# Nanobody design against a phosphopantetheine-binding protein

Target, a phosphopantetheine-binding protein from Pseudomonadota: LTSNGKLDHKALPDPEVQNQDSYIAPRTELEKQLCDIWAQVLKLEKISITDNFFRIGGDSISAIKLVSKLNQELSIHIGIEDIFSSKNILALVQYLENKALSNEGLHCEKWNFEC

Starting nanobody, numbered sequentially along its chain: QVQLQESGGGLVQAGGSLTLSCAVSGLNVLTASNGWFRQAPGKEREFVAAIRAFSDRTYYTDSVKGRFTISRDNAKNTVFLQMNSLKPEDTAVYYCAADNPLAPGRSSGGGGPDYWGQGTQVTVSS

Computed backbone of the complex, before any changes:
């Protein structure tokens, strides 16, 4: 025990550093639009598509703002539960695509094409 | 209110090319499913091509694969159909169509896409 009240700052990991080494830029127009919206809400310069919303400064209040802005800019209607189900943009795109499929977006019957 | 407006139709010789455009308002072309259908004289309207909401996944009827390409331009909120190597059997009225799968109170349907344009004539001469 170092009972003299000093902490060895070199031994303490900085939890914020863990996400900085894995930047992945948006590769689709939808990913670009989502990154822009997240950056606006979180007041950050850029967003990796693998950034965890809650690890880069997101919280319940900013998630509510994010939902409102997504609905407005994307002409959709989702809830906060949809954000909690997906924590990064890569996963969010896949989640929303799957939700759209469940809501009968491009159905073989509706569009009359072969599946 | 959702509006789809086609342009770019016309007369072209076999082997030629045309680009159809569909200007979209009231939807976001990245979050809607968008597509093209066509109707030749005396025939039922048939599916041509689609691009899926929230993805870049595309679908084509067999007779146009390799010749037609559907795409989007998010900045213009516009959907395109590039038609190459056109044949007389491609002659039809082409309709832009859309569906918004995550809209409030969204319609689900067995009757086809929820939104349709007025159509643009494409005529391919021999």
């Amino acid at each position: 025990l170092t009972s003299n009240g000093k902490l060895d700052h070199k031994a303490l990991p900085d939890p914020e550093v863990q996400n900085q080494d894995s930047y992945i830029a948006p590769r689709t127009e939808l990913e670009k639009q989502l990154c822009d919206i997240w950056a606006q809400v979180l007041k950050l310069e850029k967003i990796s598509i693998t950034d965890n919303f809650f690890r880069i400064g997101g919280d319940s209040i900013s998630a509510i703002k994010l939902v409102s802005k997504l609905n407005q800019e994307l002409s959709i209607h989702i809830g906060i539960e949809d954000i909690f189900s997906s924590k990064n943009i890569l996963a969010l795109v896949q989640y929303l695509e799957n939700k759209a499929l469940s809501n009968e977006g491009l159905h073989c019957e509706k569009w009359n094409f072969e599946c | 209110q959702v509006q789809l407006q086609e342009s770019g139709g016309g007369l072209v010789q076999a082997g030629g090319s045309l680009t159809l455009s569909c200007a979209v308002s009231g939807l976001n072309v990245l979050t809607a499913s968008n597509g093209w259908f066509r109707q030749a004289p005396g025939k039922e309207r048939e599916f041509v091509a689609a691009i899926r909401a929230f993805s870049d996944r595309t679908y084509y009827t067999d007779s146009v694969k390799g010749r037609f390409t559907i795409s989007r331009d998010n900045a213009k909120n516009t959907v395109f159909l590039q038609m190459n190597s056109l044949k007389p059997e491609d002659t039809a009225v082409y309709y832009c169509a859309a569906d918004n799968p995550l809209a409030p109170g969204r319609s689900s349907g067995g009757g086809g896409p929820d939104y349709w344009g007025q159509g643009t004539q494409v005529t391919v001469s021999s």

All structures and binding outcomes here are computed predictions, not measurements.

## 1. F54→E + G109→S

Binder F54, in CDR2, rests against target L30, I76, L96, E97 and A100, while G109, in CDR3, grazes target K110. What happens to binding when both are replaced?

Result: Predicted binding drops sharply, so the starting nanobody remains the parent, the design to build on. E54 only skims target L30, L96 and A100, and S109 makes no lasting contact. Glutamate probably suits this mostly hydrophobic patch poorly, though its effect is not isolated.

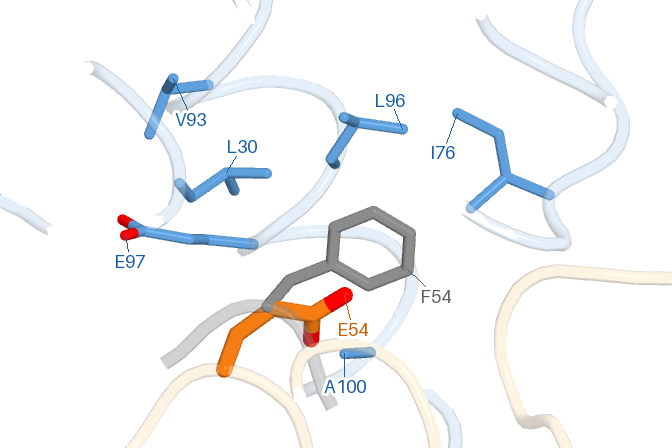
F54→E with target L30, I76, L96 and A100, showing the old side chain in gray, the new in orange and target residues in blue. Only one of the repeated predictions is pictured each time, with dashes for its possible hydrogen bonds; the text counts only contacts that most of the models share.

## 2. T31→Y + F54→R

Binder T31, in CDR1, touches target L74 and I76 and hydrogen-bonds to the L74 backbone. F54 covers the hydrophobic patch. Does this pair help or harm binding?

Result: It harms predicted binding badly. The variant cannot be placed reliably, so its contacts are unknown. A bulky ring at 31 or a charge at 54 could be responsible.

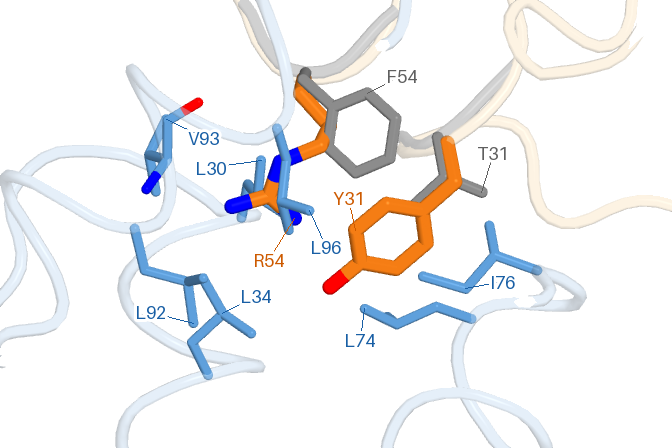
T31→Y + F54→R laid onto the parent's pose, with target L30, L74, I76 and L96.

## 3. S33→N

Binder S33, in CDR1, just reaches target W111. What is the verdict on asparagine here?

Result: Indifferent, with no real change predicted, and the parent stays. N33 hydrogen-bonds to target E104 and meets W111 and F113. Losses elsewhere, including binder D114's salt bridge to target K110, may offset this.

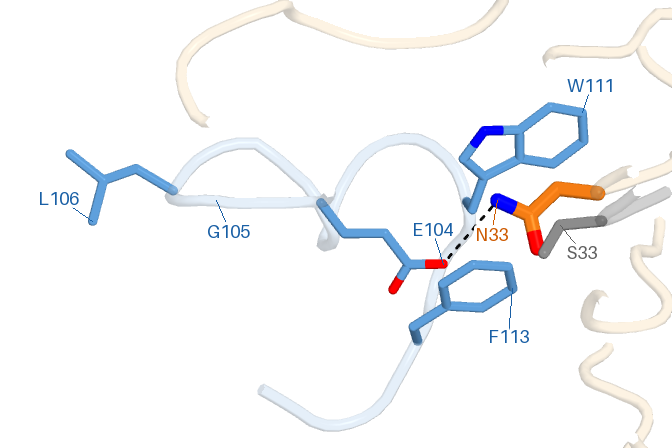
S33→N with target E104, W111 and F113.

## 4. G109→Y

Binder G109 has only a glancing contact with target K110. Does tyrosine make the nanobody a weaker binder?

Result: Not weaker, just about equivalent in the prediction, and it is not kept. Y109 merely brushes target L106, which suggests that the ring finds little to grip.

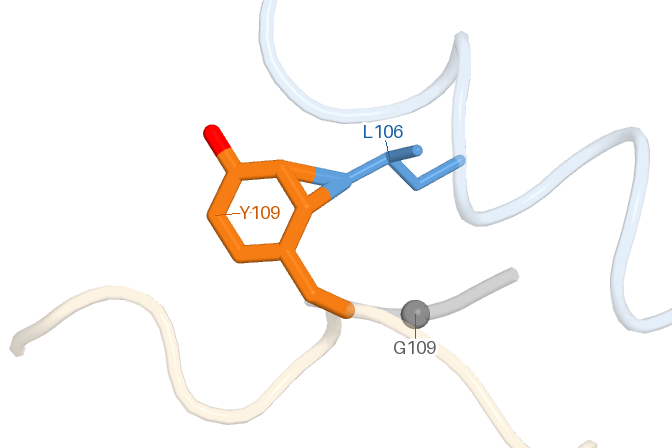
G109→Y with target L106.

## 5. N28→T + L102→W

Binder N28, in CDR1, hydrogen-bonds to the target's E73 backbone and touches L74. Binder L102, in CDR3, nestles among target I76, L96, K99 and A100 and shares a backbone hydrogen bond with H77. What happens to binding?

Result: It is predicted to go down. T28 keeps the old contacts and adds hydrogen bonding to target S75. W102 reaches target I78 but loses the H77 bond, so its bulk may shift the loop. Either replacement could contribute.

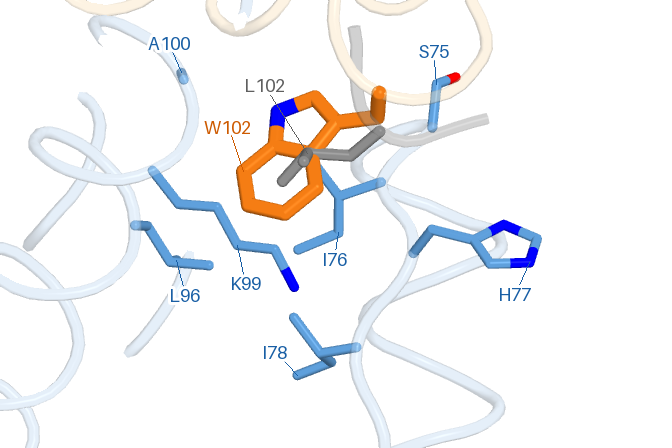
L102→W with target I76, H77, I78 and L96.

## 6. N28→D + L102→P

Binder N28 and L102 both bond to the target's backbone, at E73 and H77 respectively. Do aspartate and proline help or harm?

Result: They do great harm to expected binding, and no dependable bound structure emerges. Proline lacks a backbone NH and restricts loop shape, which could disrupt the pairing with target H77. D28 might also be repelled by target E73.

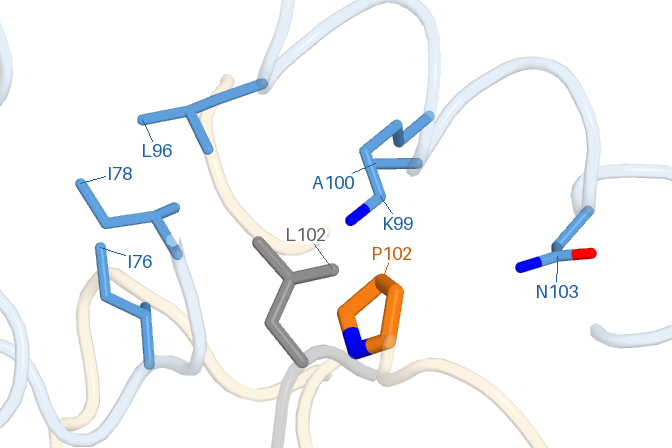
L102→P with target I76, L96, K99 and A100.

## 7. S107→R + G111→R

In the binder's CDR3, S107 grazes target K110 and G111 has no stable partner. What is the verdict on two arginines?

Result: Favorable, with stronger predicted binding, and this design becomes the parent. R107 sits near the like-charged target K110, and R111 still has no partner. Binder P101 gains a contact with target E104, but the contacts do not really explain the improvement.

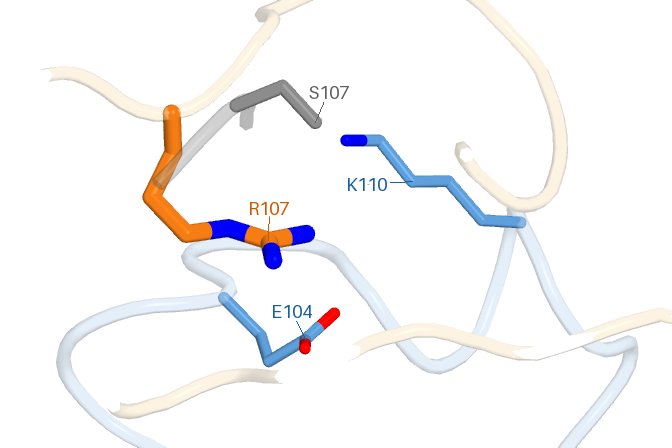
S107→R with target E104 and K110.

## 8. G35→Y + F54→D

Binder G35, in CDR1, lightly touches target W111, while F54 lies against target L30, L96, E97 and A100. Is this variant a weaker binder?

Result: Yes, it is predicted to be far weaker, and its placement is uncertain. Aspartate probably cannot stand in for the ring on a hydrophobic surface, and tyrosine may crowd target W111.

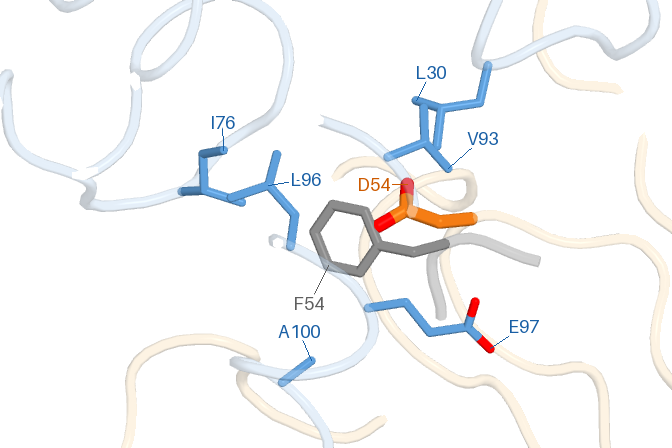
F54→D laid onto the parent's pose, with target L30, L96, E97 and A100.

## 9. V29→I + R57→S

Neither binder V29, in CDR1, nor R57, in CDR2, consistently touches the target. What happens to binding?

Result: It is expected to stay put, and the parent is unchanged. Contacts shift elsewhere, but neither new side chain engages the target, which probably explains the indifference.

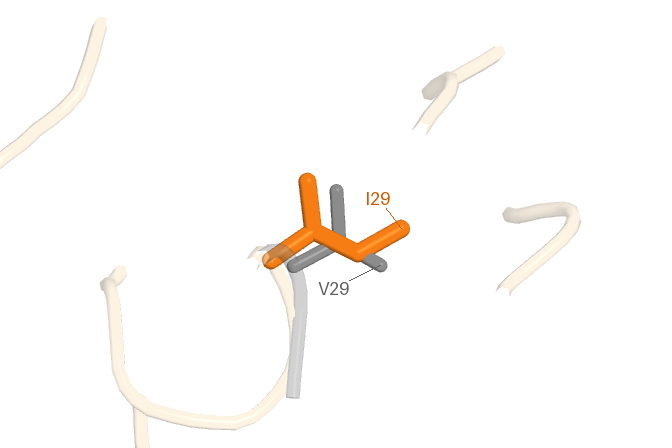
V29→I, with no target residue close enough to draw.

## 10. N34→D + A53→K

Binder N34, in CDR1, skims target W111, and A53, in CDR2, skims target E97. Do charges at these positions help or harm?

Result: They harm modelled binding severely. D34 still only grazes target W111, and K53 leans on target A100. These contacts leave the loss unexplained, although the charges might disturb the binder's own loops.

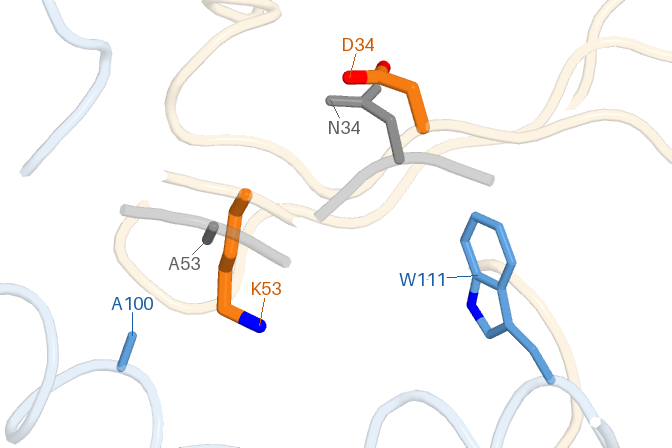
N34→D + A53→K with target A100 and W111.

## 11. S33→N

In the present parent, which carries R107 and R111, binder S33 rests against target W111. What is the verdict on asparagine in this setting?

Result: Indifferent, as computed binding hardly moves, so serine stays. N33 touches the same tryptophan and forms no hydrogen bond to the target, apparently adding little.

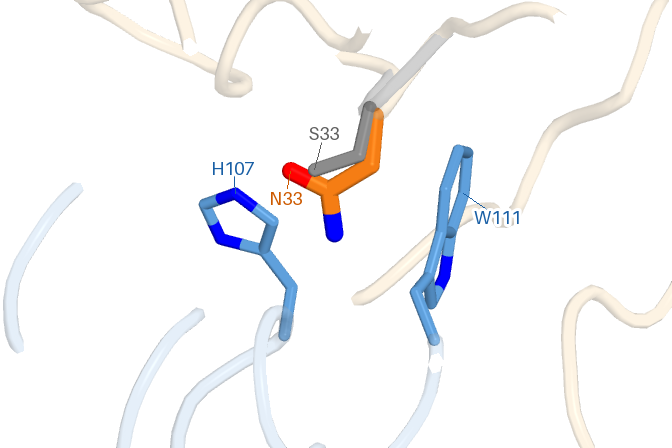
S33→N with target H107 and W111.

## 12. P104→S + G112→E

In the binder's CDR3, P104 lies against target H77 and G112 brushes target K110. Does replacing them weaken binding?

Result: No, predicted binding is in fact stronger, making this the new parent. S104 keeps the H77 contact, and E112 only brushes K110, with no salt bridge. The gain may be indirect, since binder F54 regains target I76, S55 hydrogen-bonds to target E97 and Y59 meets target N112.

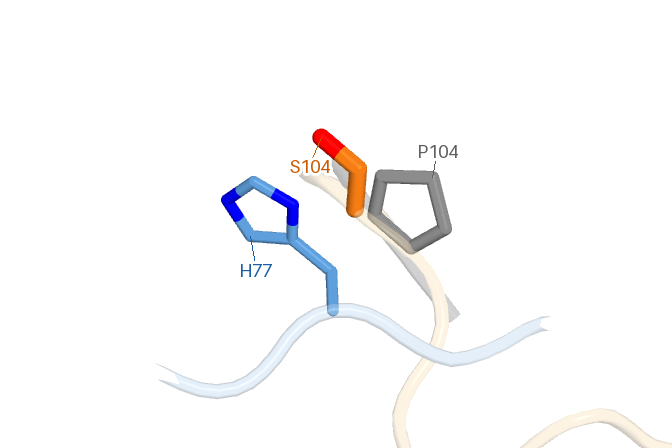
P104→S with target H77.

## 13. R52→S + S108→D

Binder R52, in CDR2, forms a salt bridge with target E97 and lies along L101 and F113. Binder S108, in CDR3, grazes target N103 and E104. What happens to binding?

Result: It falls steeply in the prediction. S52 hydrogen-bonds to target E104 but gives up arginine's contacts, and D108 finds no lasting partner. Losing a long, positive side chain beside target glutamates is a plausible cause, though D108's charge may also matter.

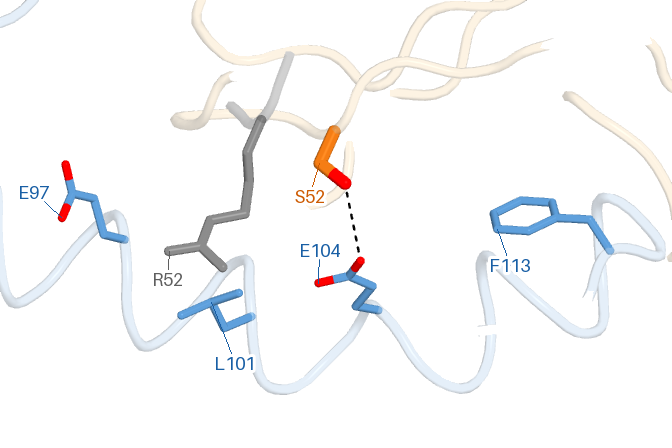
R52→S with target E97, L101, E104 and F113.

## 14. N28→Y

Binder N28 holds the target's E73 backbone by a hydrogen bond and touches L74. Does tyrosine alone help or harm?

Result: It harms predicted binding. Y28 still touches target L74 but bonds to Q33 instead of E73. Binder T31 loses its packing against target L74, as does F54 against target I76, suggesting that the ring nudges its neighbors out of place.

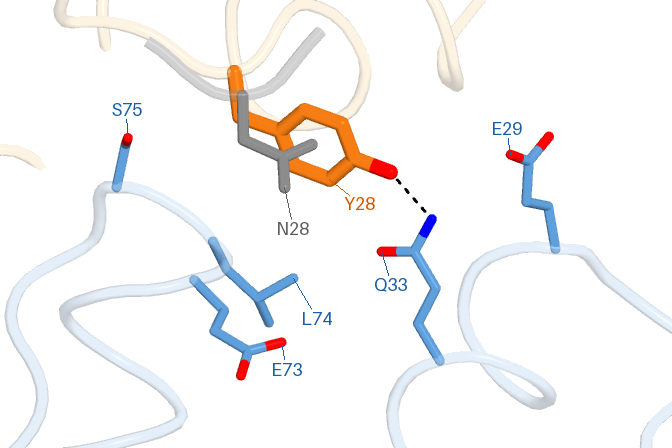
N28→Y with target Q33, E73 and L74.

## 15. S33→N

With S104 and E112 in the parent, binder S33 contacts target W111 and F113. What is the verdict on asparagine now?

Result: Favorable, with stronger binding expected, and the design becomes the parent. N33 keeps both contacts and hydrogen-bonds to target E104. It did the same in design 3 without benefit, so the gain probably depends on the surroundings. Here binder R52 and Y59 also engage target E114, and R57 forms a salt bridge with target E97.

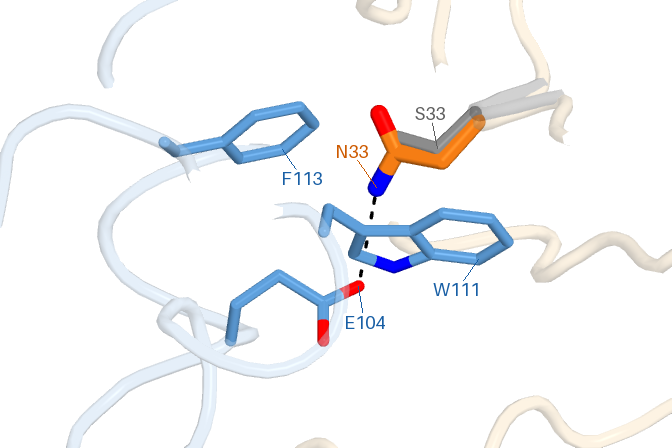
S33→N with target E104, W111 and F113.

## 16. S104→N + P113→R

In the binder's CDR3, S104 touches target H77 and P113 sits against target W111. Does this pair make a weaker binder?

Result: Yes, predicted binding is weaker, and the parent stands. N104 scarcely reaches target H77. R113 leaves target W111 for H107 and the N103 backbone, while binder R52 and S55 lose their bonds to target E97. The new contacts seem a poor trade, though neither replacement is tested alone.

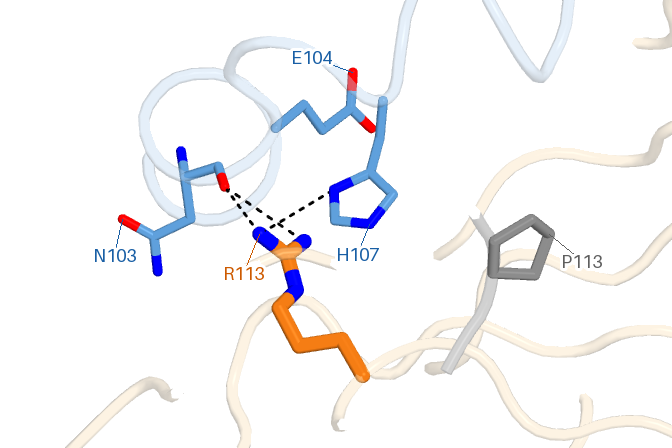
P113→R, with the parent laid onto the new pose beside target N103, E104 and H107.

## What this target wants from a binder

Design 15 is the best overall, with far stronger predicted binding than the start and a confidently modelled interface. It carries S33→N + P104→S + S107→R + G111→R + G112→E.

Final sequence: QVQLQESGGGLVQAGGSLTLSCAVSGLNVLTANNGWFRQAPGKEREFVAAIRAFSDRTYYTDSVKGRFTISRDNAKNTVFLQMNSLKPEDTAVYYCAADNPLASGRRSGGREPDYWGQGTQVTVSS

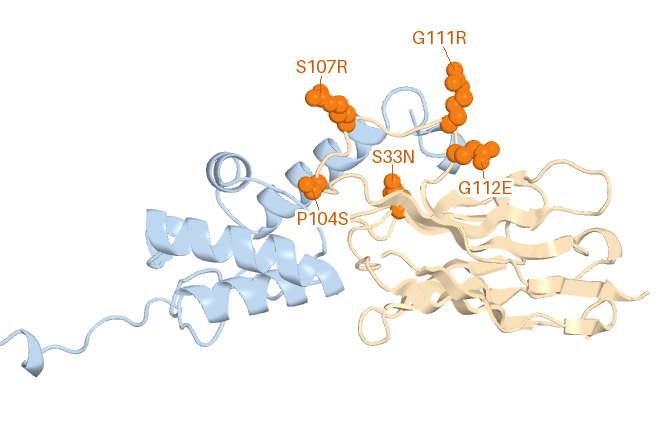
The whole final complex, with the target pale blue, the binder pale orange and side chains that differ from the start as orange spheres.

The predictions favor hydrophobic side chains, binder F54 and L102, on the target patch around I76, L96 and A100. Alongside them, small polar residues, binder N28, T31 and N100, hydrogen-bond to the target backbone from E73 to S75. Target W111 is surrounded by binder F37, F47, A50 and P113, with D99 bridging to target K110.

The target's E97, E104 and E114 favor positive or hydrogen-bonding partners, supplied by binder N33, R52, S55, R57, Y59 and R106. N33 improves predicted binding only once both CDR3 pairs are present, and those pairs help for reasons their own contacts leave unclear.

The predictions disfavor tyrosine at binder position 28. On the less certain evidence of paired replacements, they also argue against a charge at 54, tryptophan or proline at 102, serine at 52, arginine at 113, and aspartate at 34 together with lysine at 53.